# The helical groove of an XRE family regulator and the three helices of a minibinder

A tryptophan in a helix near the target's N-terminus marks the centre of this site. It lies among greasy neighbours, with charged residues around the rim. The target is an XRE family transcriptional regulator, and the binder is a 93-residue minibinder. No binding was measured for this document: structures and outcomes alike are computed predictions.

Target sequence: MEHLRRLRKVINWLIFKEIAENERALAETLGYTKSSFSQIATGKVPLSEKFMKRICSLDENINFVWLQSGEGEMFLSNNLNSEDGGVAVPKDAWEIIKQQAESLSARDKQIDELMEMLKEQIQENKKINARREGNASSAVAV

Starting binder sequence: SDERERQIRRTVALLMRLARLLLRRGRREARARRAAAGDDEDEEEREEREEEEEEEIQSSTRATVFAVAREAAAAMPAADQERFVHLFLDAMA

Backbone model:
């Protein structure tokens, strides 16, 4: 149970970092069918040490001992701020979201409202970050 | 820093609500397609199709939520990015 939650975190991280495009691509990279991979990820097939070593090999920053036992931290270093560790914003993230909504014939006001709230939250985070950077400099654009 | 933590957690909460609503919409639309088609498939064929539909709904939902999550993380300082990623991955697990 706990190890399956840790495995899911690793899978999601690899997709979030775009090391794998999606779970199907991840399974193929690891040499598994989507069905076999799903059975491991849901606990229908035991999670082997071989599988854990193989999935951890896709990113050197993943802590194998943490995946296996839960001891320590998920990541070996806080190297999330490197060029690749600093999360690049996909230039078309908002366009992808709009296309998916249109494709699904989305008239769901709740989703539209959530997207607007998320956009506002992202803008607020940008303001906080810009203010902190600006405090290190006396230059202010008024 | 309490303000920063609150903003990070709010962002994660909004992303999780988005994920749930996208799943609900995808499943509703899949049911509508099945009802409109009115097919009398074999039980085994129907189960396989429904599994494939659910996988596609899940995959599409993750793609959308992760795209927004990446944009949200990029708007944060590096230290906040680490905290956000831990909270987001835990919530998505």
């Amino acid at each position: 149970m706990e190890h399956l939650r840790r495995l899911r975190k690793v899978i999601n991280w690899l997709i979030f970092k775009e090391i794998a495009e999606n779970e199907r691509a991840l399974a193929e990279t690891l040499g598994y069918t989507k069905s076999s991979f799903s059975q491991i990820a849901t606990g229908k097939v035991p999670l082997s040490e071989k599988f854990m070593k193989r999935i951890c090999s896709l990113d050197e920053n993943i802590n194998f001992v943490w995946l296996q036992s839960g001891e320590g931290e998920m990541f070996l270093s806080n190297n999330l701020n490197s060029e690749d560790g600093g999360v690049a914003v996909p230039k078309d993230a908002w366009e992808i979201i709009k296309q998916q909504a249109e494709s699904l014939s989305a008239r769901d006001k709740q989703i539209d409202e959530l997207m607007e709230m998320l956009k506002e939250q992202i803008q607020e985070n940008k303001k906080i970050n810009a203010r902190r950077e600006g405090n290190a400099s006396s230059a202010v654009a008024v | 820093s309490d303000e920063r933590e609150r903003q990070i957690r709010r962002t994660v909460a909004l992303l999780m609500r988005l994920a749930r609503l996208l799943l609900r919409r995808g499943r509703r639309e899949a049911r509508a397609r099945r009802a409109a088609a009115g097919d009398d498939e074999d039980e085994e064929e129907r189960e396989e199709r429904e599994e494939e539909e659910e996988e596609e709904i899940q995959s599409s939902t993750r793609a959308t939520v992760f795209a927004v999550a990446r944009e949200a993380a990029a708007a944060m300082p590096a230290a906040d990015q680490e905290r956000f990623v831990h909270l987001f991955l835990d919530a998505m697990a």

That tryptophan is the target's Trp13. In the starting model, the binder's Val85 and Leu89, both on helix 3, rested against it. The binder's helix 1 ran along a second greasy strip, which included the target's Leu104, Ile111, Leu114 and Leu118. Helix 2 lay over the target's Phe16, Trp94 and Ile97. The starting design was the first current lead.

## Helix 2 and the loop that follows it

Trial 1 combined E29M + V68A + A74L + D80N. In the binder, Glu29 touched the target's Leu104, Val68 sat against Ile97 and Leu118, Ala74 met Val89, and Asp80 formed a salt bridge with Arg132. Binding of the target after these edits was predicted to deteriorate, so the starting design remained the current lead. The model could not place the variant reliably, so its new contacts are unknown. Losing the charge at position 80 and side-chain bulk at position 68 may both have contributed.

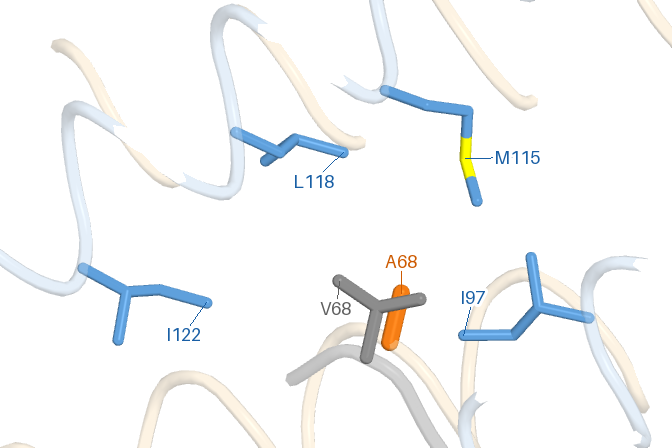
Close-up of V68A with the target's Ile97, Met115, Leu118 and Ile122; the old side chain is gray, the new one orange and the target's residues blue. The close-ups each come from a single predicted structure, whose polar contacts are dashed; only those that persist from model to model count as bonds in the text.

Trial 2 made one edit, P77G, in the loop between helices 2 and 3. The binder's Pro77 had lain against the target's Asn129 and Arg132. Introduced into this binder, P77G was a predicted improvement for binding and was carried forward. The side-chain contacts were gone, but the backbone of Gly77 now hydrogen-bonded to Asn129. Glycine's greater flexibility probably helped the loop adopt this arrangement.

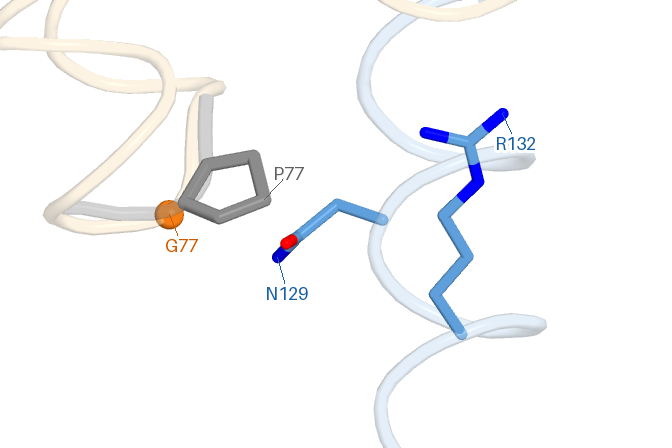
Close-up of P77G with the target's Asn129 and Arg132.

## Greasy and charged positions across the helices

Trial 3 combined L15Y + A72S + E82V + L89D. The binder's Leu15 touched the target's Leu118, Ala72 touched Ile122, and Glu82 lay along Asn78 and Leu80. Leu89 was set among Asn12, Trp13 and Met74. The variant was predicted to bind the target far less tightly than the current lead, and it was dropped. No dependable pose emerged. A likely contributor is the acid at position 89, which would put a charge beside Trp13 and Met74, though the other edits cannot be excluded.

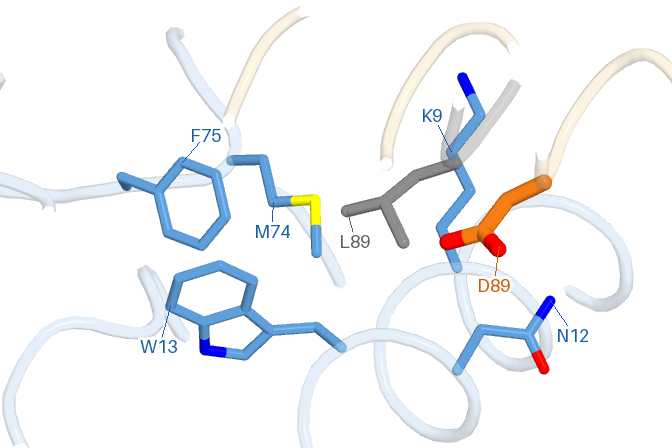
Close-up of L89D, laid onto the earlier design's pose, with the target's Lys9, Asn12, Trp13, Met74 and Phe75.

Trial 4 tested L21R on helix 1, where the binder's Leu21 had rested on the target's Gln110 and Ile111. With L21R in place, the binder was predicted to bind the target more readily, and the edit was kept. Arg21 held both old contacts while adding a salt bridge to Asp108 and a hydrogen bond to Gln110. Pairing opposite charges at the rim is the likely gain, and it outweighed a lost contact between the binder's Leu14 and the target's Leu114.

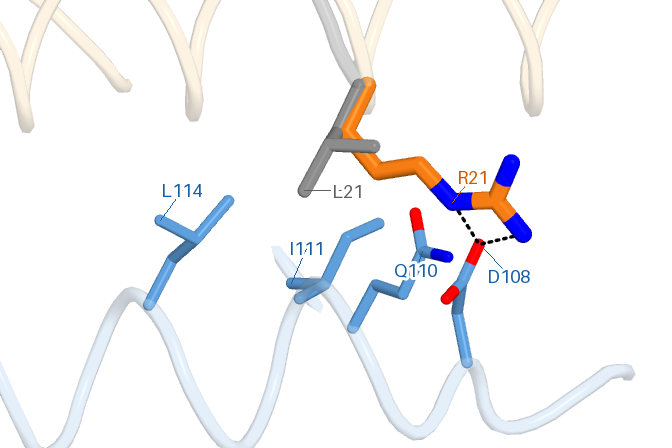
Close-up of L21R with the target's Asp108, Gln110, Ile111 and Leu114.

Trial 5 combined L22E + R24H + R70N + A75N. The binder's Leu22 sat on the target's Ile111, Arg24 only grazed Gln110, and Ala75 met Lys126. Arg70 did more: its side chain hydrogen-bonded to the backbone of Ile15 and Phe16 and formed a salt bridge with Glu18. Together, the four edits gave a predicted affinity that was severely compromised, and the current lead stood. The pose was again unreliable. Asparagine at position 70 carries no charge to pair with Glu18, which may be part of the loss.

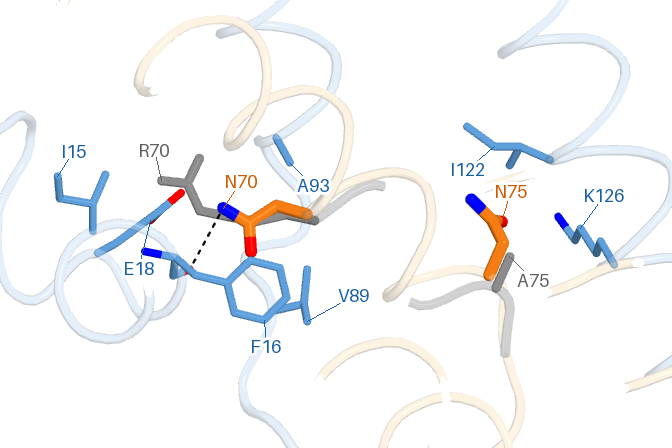
Close-up of R70N and A75N with the target's Ile15, Phe16, Glu18, Val89, Ala93, Ile122 and Lys126.

## The greasy strip under helices 1 and 2

Trial 6 paired V68I + F88L. The binder's Val68 touched the target's Ile97, Met115 and Leu118, while Phe88 made only slight contact with Phe16. The V68I + F88L variant showed much better predicted binding and became the current lead. Ile68 now reached Trp94 as well as Ile97 and Leu118, though it no longer touched Met115. Leu88 had no lasting contact. Elsewhere, the binder's Arg62 gained a hydrogen bond to Asn12 and was no longer crowded by the target's Arg8. The larger greasy side chain at position 68 is a plausible cause, but the two edits were never separated.

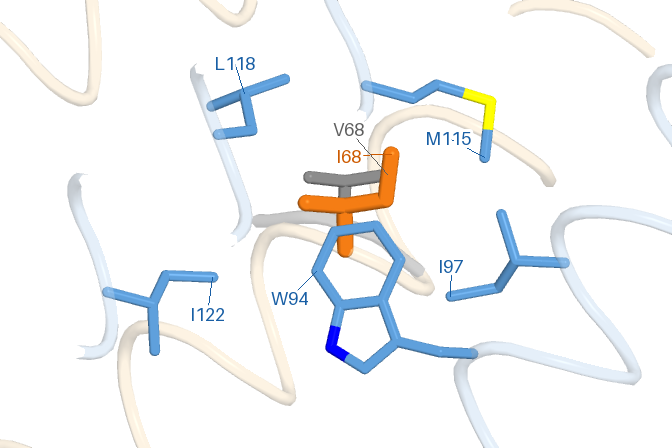
Close-up of V68I with the target's Trp94, Ile97, Met115, Leu118 and Ile122.

Trial 7 took L22E alone. The binder's Leu22 was still in contact with the target's Ile111. Binding of the target after L22E was predicted to deteriorate, and the edit was rejected. Glu22 lay against Leu104 instead, and the binder's neighbouring Leu18 lost Leu114 and Leu118. A charged side chain is poorly suited to this greasy patch, which suggests that L22E also contributed to the failure of trial 5.

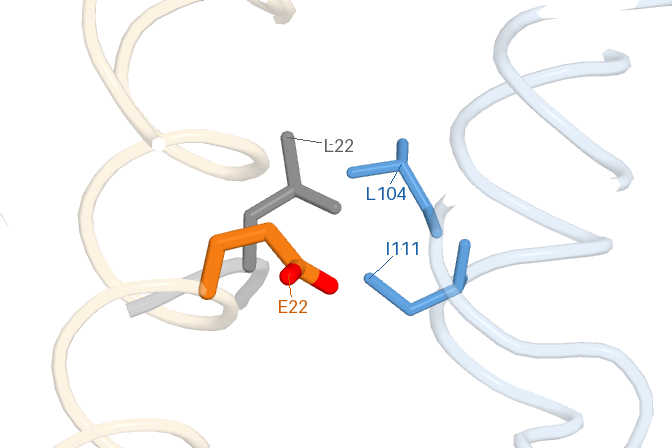
Close-up of L22E with the target's Leu104 and Ile111.

Trial 8 tested Q7S, near the start of helix 1. The binder's Gln7 hydrogen-bonded to the target's Gln121 and touched Ile128. Introduced into this binder, Q7S was a predicted neutral change and was not adopted. Ser7 kept the bond to Gln121 and added one to Asn125, but lost Ile128. The polar gain probably offset the lost greasy contact.

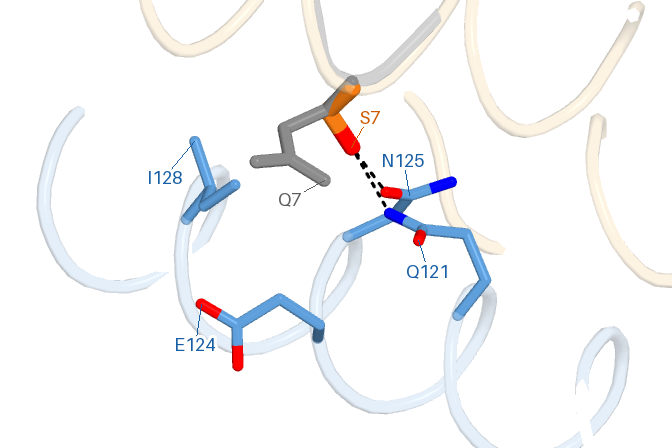
Close-up of Q7S with the target's Gln121, Glu124, Asn125 and Ile128.

## Around Trp13, and the rim opposite

Trial 9 changed one residue on helix 3, L89V. The binder's Leu89 lay among the target's Lys9, Asn12, Trp13 and Met74. The L89V variant was predicted to bind the target far less tightly than the current lead, and it was set aside. Val89 still met Asn12 and Trp13 but lost Lys9 and Met74. Valine is shorter than leucine, so it probably filled this pocket less completely.

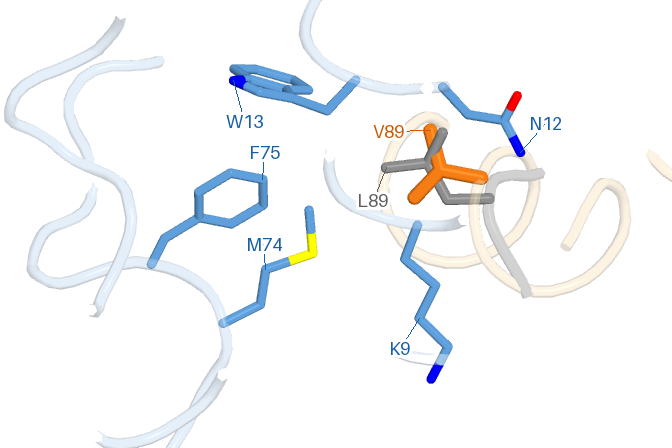
Close-up of L89V with the target's Lys9, Asn12, Trp13, Met74 and Phe75.

Trial 10 paired R25Q + E71M. The binder's Arg25 hydrogen-bonded to the backbone of the target's Ala101 and touched Ile111, while Glu71 lay against Ile122. Carrying both edits, the binder was predicted to bind the target more readily, and both were kept. Gln25 now met Leu104, Asp108 and Ile111, and Met71 settled against Ala93, Trp94 and Ile97. An uncharged, greasy side chain suits those last neighbours better than an acid, but the share due to each edit is unknown.

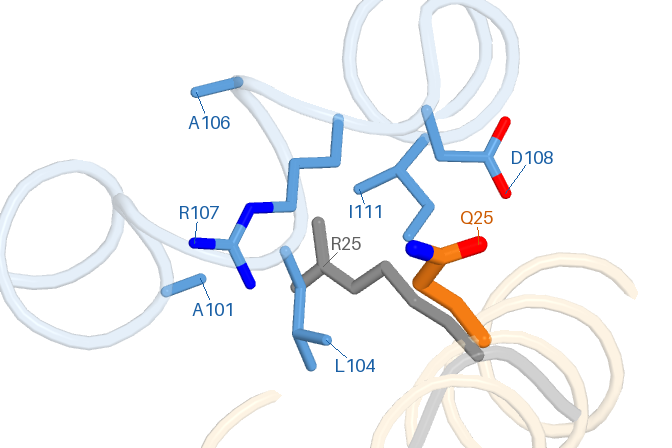
Close-up of R25Q with the target's Ala101, Leu104, Ala106, Arg107, Asp108 and Ile111.

Trial 11 combined E29Q + F66L + L89M + M92Q. The binder's Glu29 formed a salt bridge with the target's Arg107, and Phe66 lay over Asn12, Ile15 and Phe16. Leu89 held Asn12, Trp13 and Met74, while Met92 only brushed Asn12. The combination gave a predicted affinity that was badly compromised, so the current lead was unchanged. Gln29 moved to Leu104, Leu66 lost Asn12, and Met89 exchanged Met74 for Phe16. The smaller, non-aromatic side chain at position 66 and the altered fit at position 89 are both possible causes.

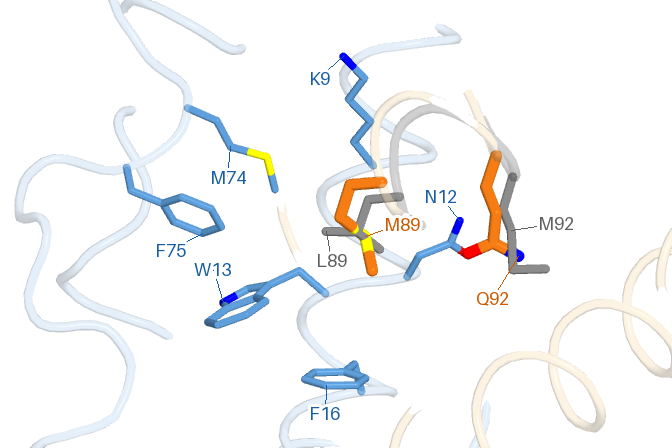
Close-up of L89M and M92Q with the target's Lys9, Asn12, Trp13, Phe16, Met74 and Phe75.

Trial 12 tested E82T on helix 3, where the binder's Glu82 touched the target's Asn78 and Leu80. The E82T variant showed unchanged predicted binding and was not carried forward. Thr82 stayed on Leu80, and its side chain hydrogen-bonded to the backbone of Asn78. Threonine can offer both polar and greasy contact, which may explain the even result.

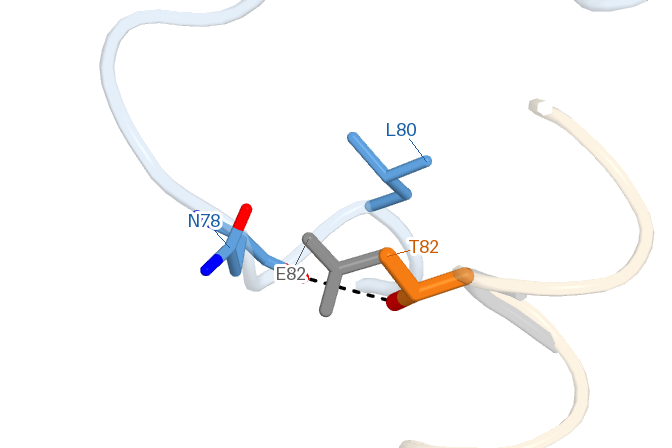
Close-up of E82T with the target's Asn78 and Leu80.

## The polar ends of helix 1 and the face of helix 2

Trial 13 combined Q7S + E29Q + E53D + T64I. The binder's Gln7 held the target's Gln121 and Ile128, and Glu29 paired with Arg107. Glu53 had no lasting contact, and Thr64 only skimmed Ile97 and Met115. Binding of the target after these edits was predicted to improve, and all four were carried forward. Ser7 bonded to Gln121 and Asn125, Gln29 met Ser105, and Ile64 lay against Gln100 and Ala101; Asp53 remained without lasting contact. The added greasy surface at position 64 may have helped, but no trial isolated it.

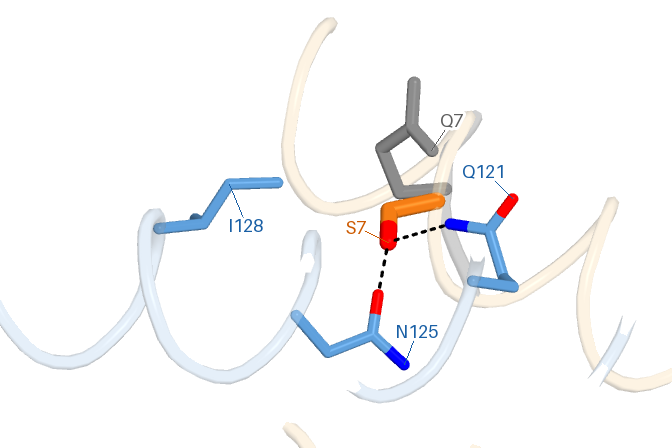
Close-up of Q7S with the target's Gln121, Asn125 and Ile128.

Trial 14 tested Q25D. The binder's Gln25 hydrogen-bonded to the target's Asp108 and also touched Ile111. Introduced into this binder, Q25D was a predicted neutral change, and Gln25 was retained. Asp25 bonded to Ser105 instead, but sat near the like charge of Asp108. The new bond may have balanced that repulsion.

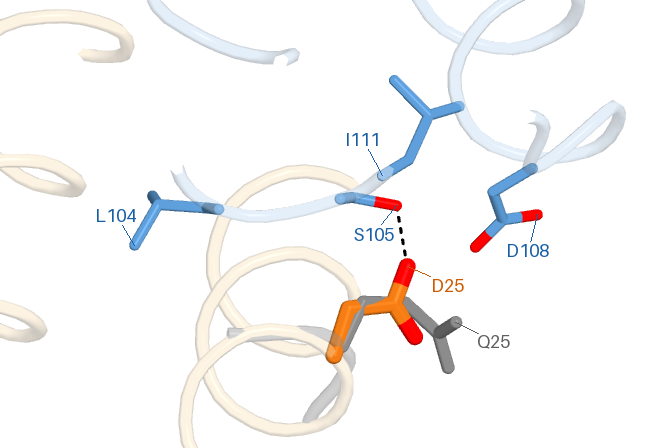
Close-up of Q25D with the target's Leu104, Ser105, Asp108 and Ile111.

Trial 15 combined M71W + A72M + D80H + M92H. The binder's Met71 touched the target's Val89, Ala93 and Trp94, and Ala72 touched Ile122. Asp80 had no lasting contact, and Met92 only brushed Asn12. The variant was predicted to bind the target less tightly than the current lead, which was kept. Trp71 met Val89, Trp94 and Ile122, while Met72 added Leu118. Greasy contact was therefore not lacking; the larger side chains may have crowded helix 2, as the binder's Ala69 lost Phe16.

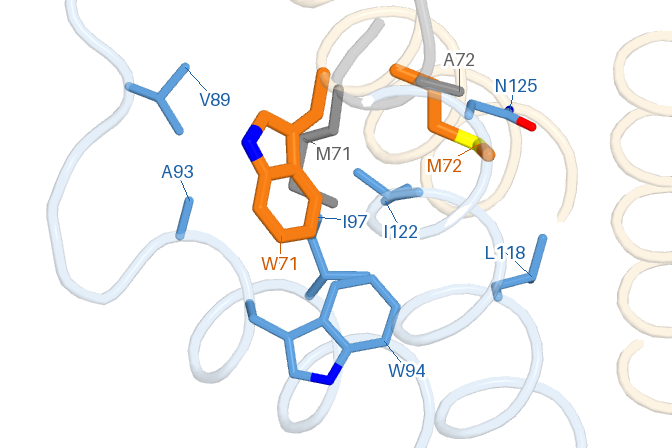
Close-up of M71W and A72M with the target's Val89, Ala93, Trp94, Ile97, Leu118, Ile122 and Asn125.

Trial 16 tested S7T, with the binder's Ser7 bonded to the target's Gln121 and Asn125. With S7T, the binder was predicted to bind the target as before, and Ser7 stayed. Thr7 lost both hydrogen bonds but lay against Asn125 and Ile128. Its extra methyl group probably traded polar contact for greasy contact.

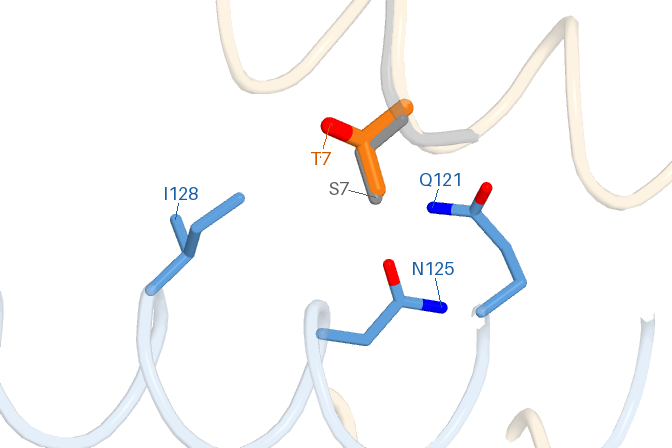
Close-up of S7T with the target's Gln121, Asn125 and Ile128.

Trial 17 tested E3Y at the start of helix 1. The binder's Glu3 formed a salt bridge with the target's Arg131 and touched Ile128, but lay near the like charge of Glu124. E3Y gave a predicted affinity that was conserved, and Glu3 was retained. Tyr3 kept Ile128 and hydrogen-bonded to Glu124, with no salt bridge to Arg131. Relief from the like charge may have offset that loss.

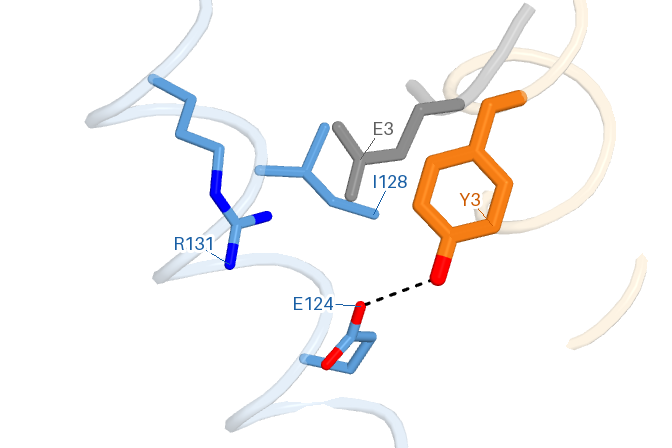
Close-up of E3Y with the target's Glu124, Ile128 and Arg131.

## The overall best design

The best design overall was the lead set in trial 13. It carried P77G + L21R + V68I + F88L + R25Q + E71M + Q7S + E29Q + E53D + T64I, and its predicted binding was far better than that of the starting design.

Final binder sequence: SDERERSIRRTVALLMRLARRLLRQGRRQARARRAAAGDDEDEEEREEREEEDEEEIQSSTRAIVFAIARMAAAAMGAADQERFVHLLLDAMA

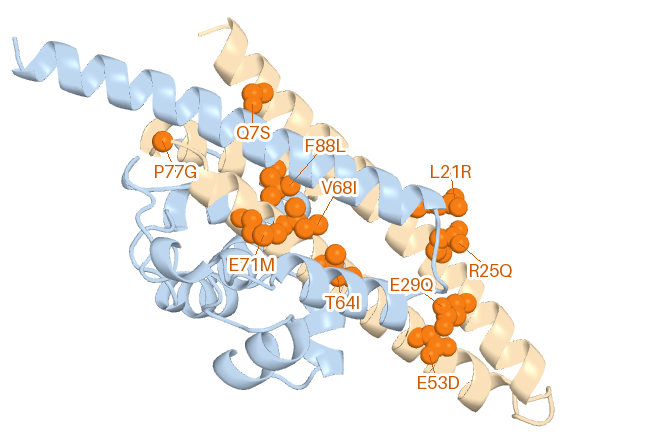
The whole final complex, with the target pale blue, the binder pale orange and the side chains that differ from the start shown as orange spheres.

## What this target wants from a binder

The predictions favor leucine at binder position 89, against the target's Asn12, Trp13 and Met74. Valine alone was predicted to be far worse, and aspartate and methionine each appeared in combinations that fell just as hard. Position 22, facing Leu104 and Ile111, also favors leucine: glutamate was unfavorable alone and in combination.

On helix 2, isoleucine at position 68 and methionine at position 71 suit the greasy surface around Trp94 and Ile97. Both arrived with partner edits, so their individual shares remain uncertain. Tryptophan at position 71 appeared only in a losing combination, which is a caution against excess bulk rather than proof. Isoleucine at position 64 carries similar doubt.

At the rim, charge should match its partner. Arginine at position 21, facing Asp108, has the clearest support because it was tested alone. Arginine at position 70, near Glu18 and the backbone of Ile15 and Phe16, is worth keeping, though it was replaced only alongside other edits. Glycine at position 77 is favored over proline in the loop near Asn129.

Positions 3, 7, 25 and 82 appear more forgiving, since single edits there left predicted binding about the same. What the predictions advise against is an acid in the greasy strip at position 22, or a shorter side chain at position 89.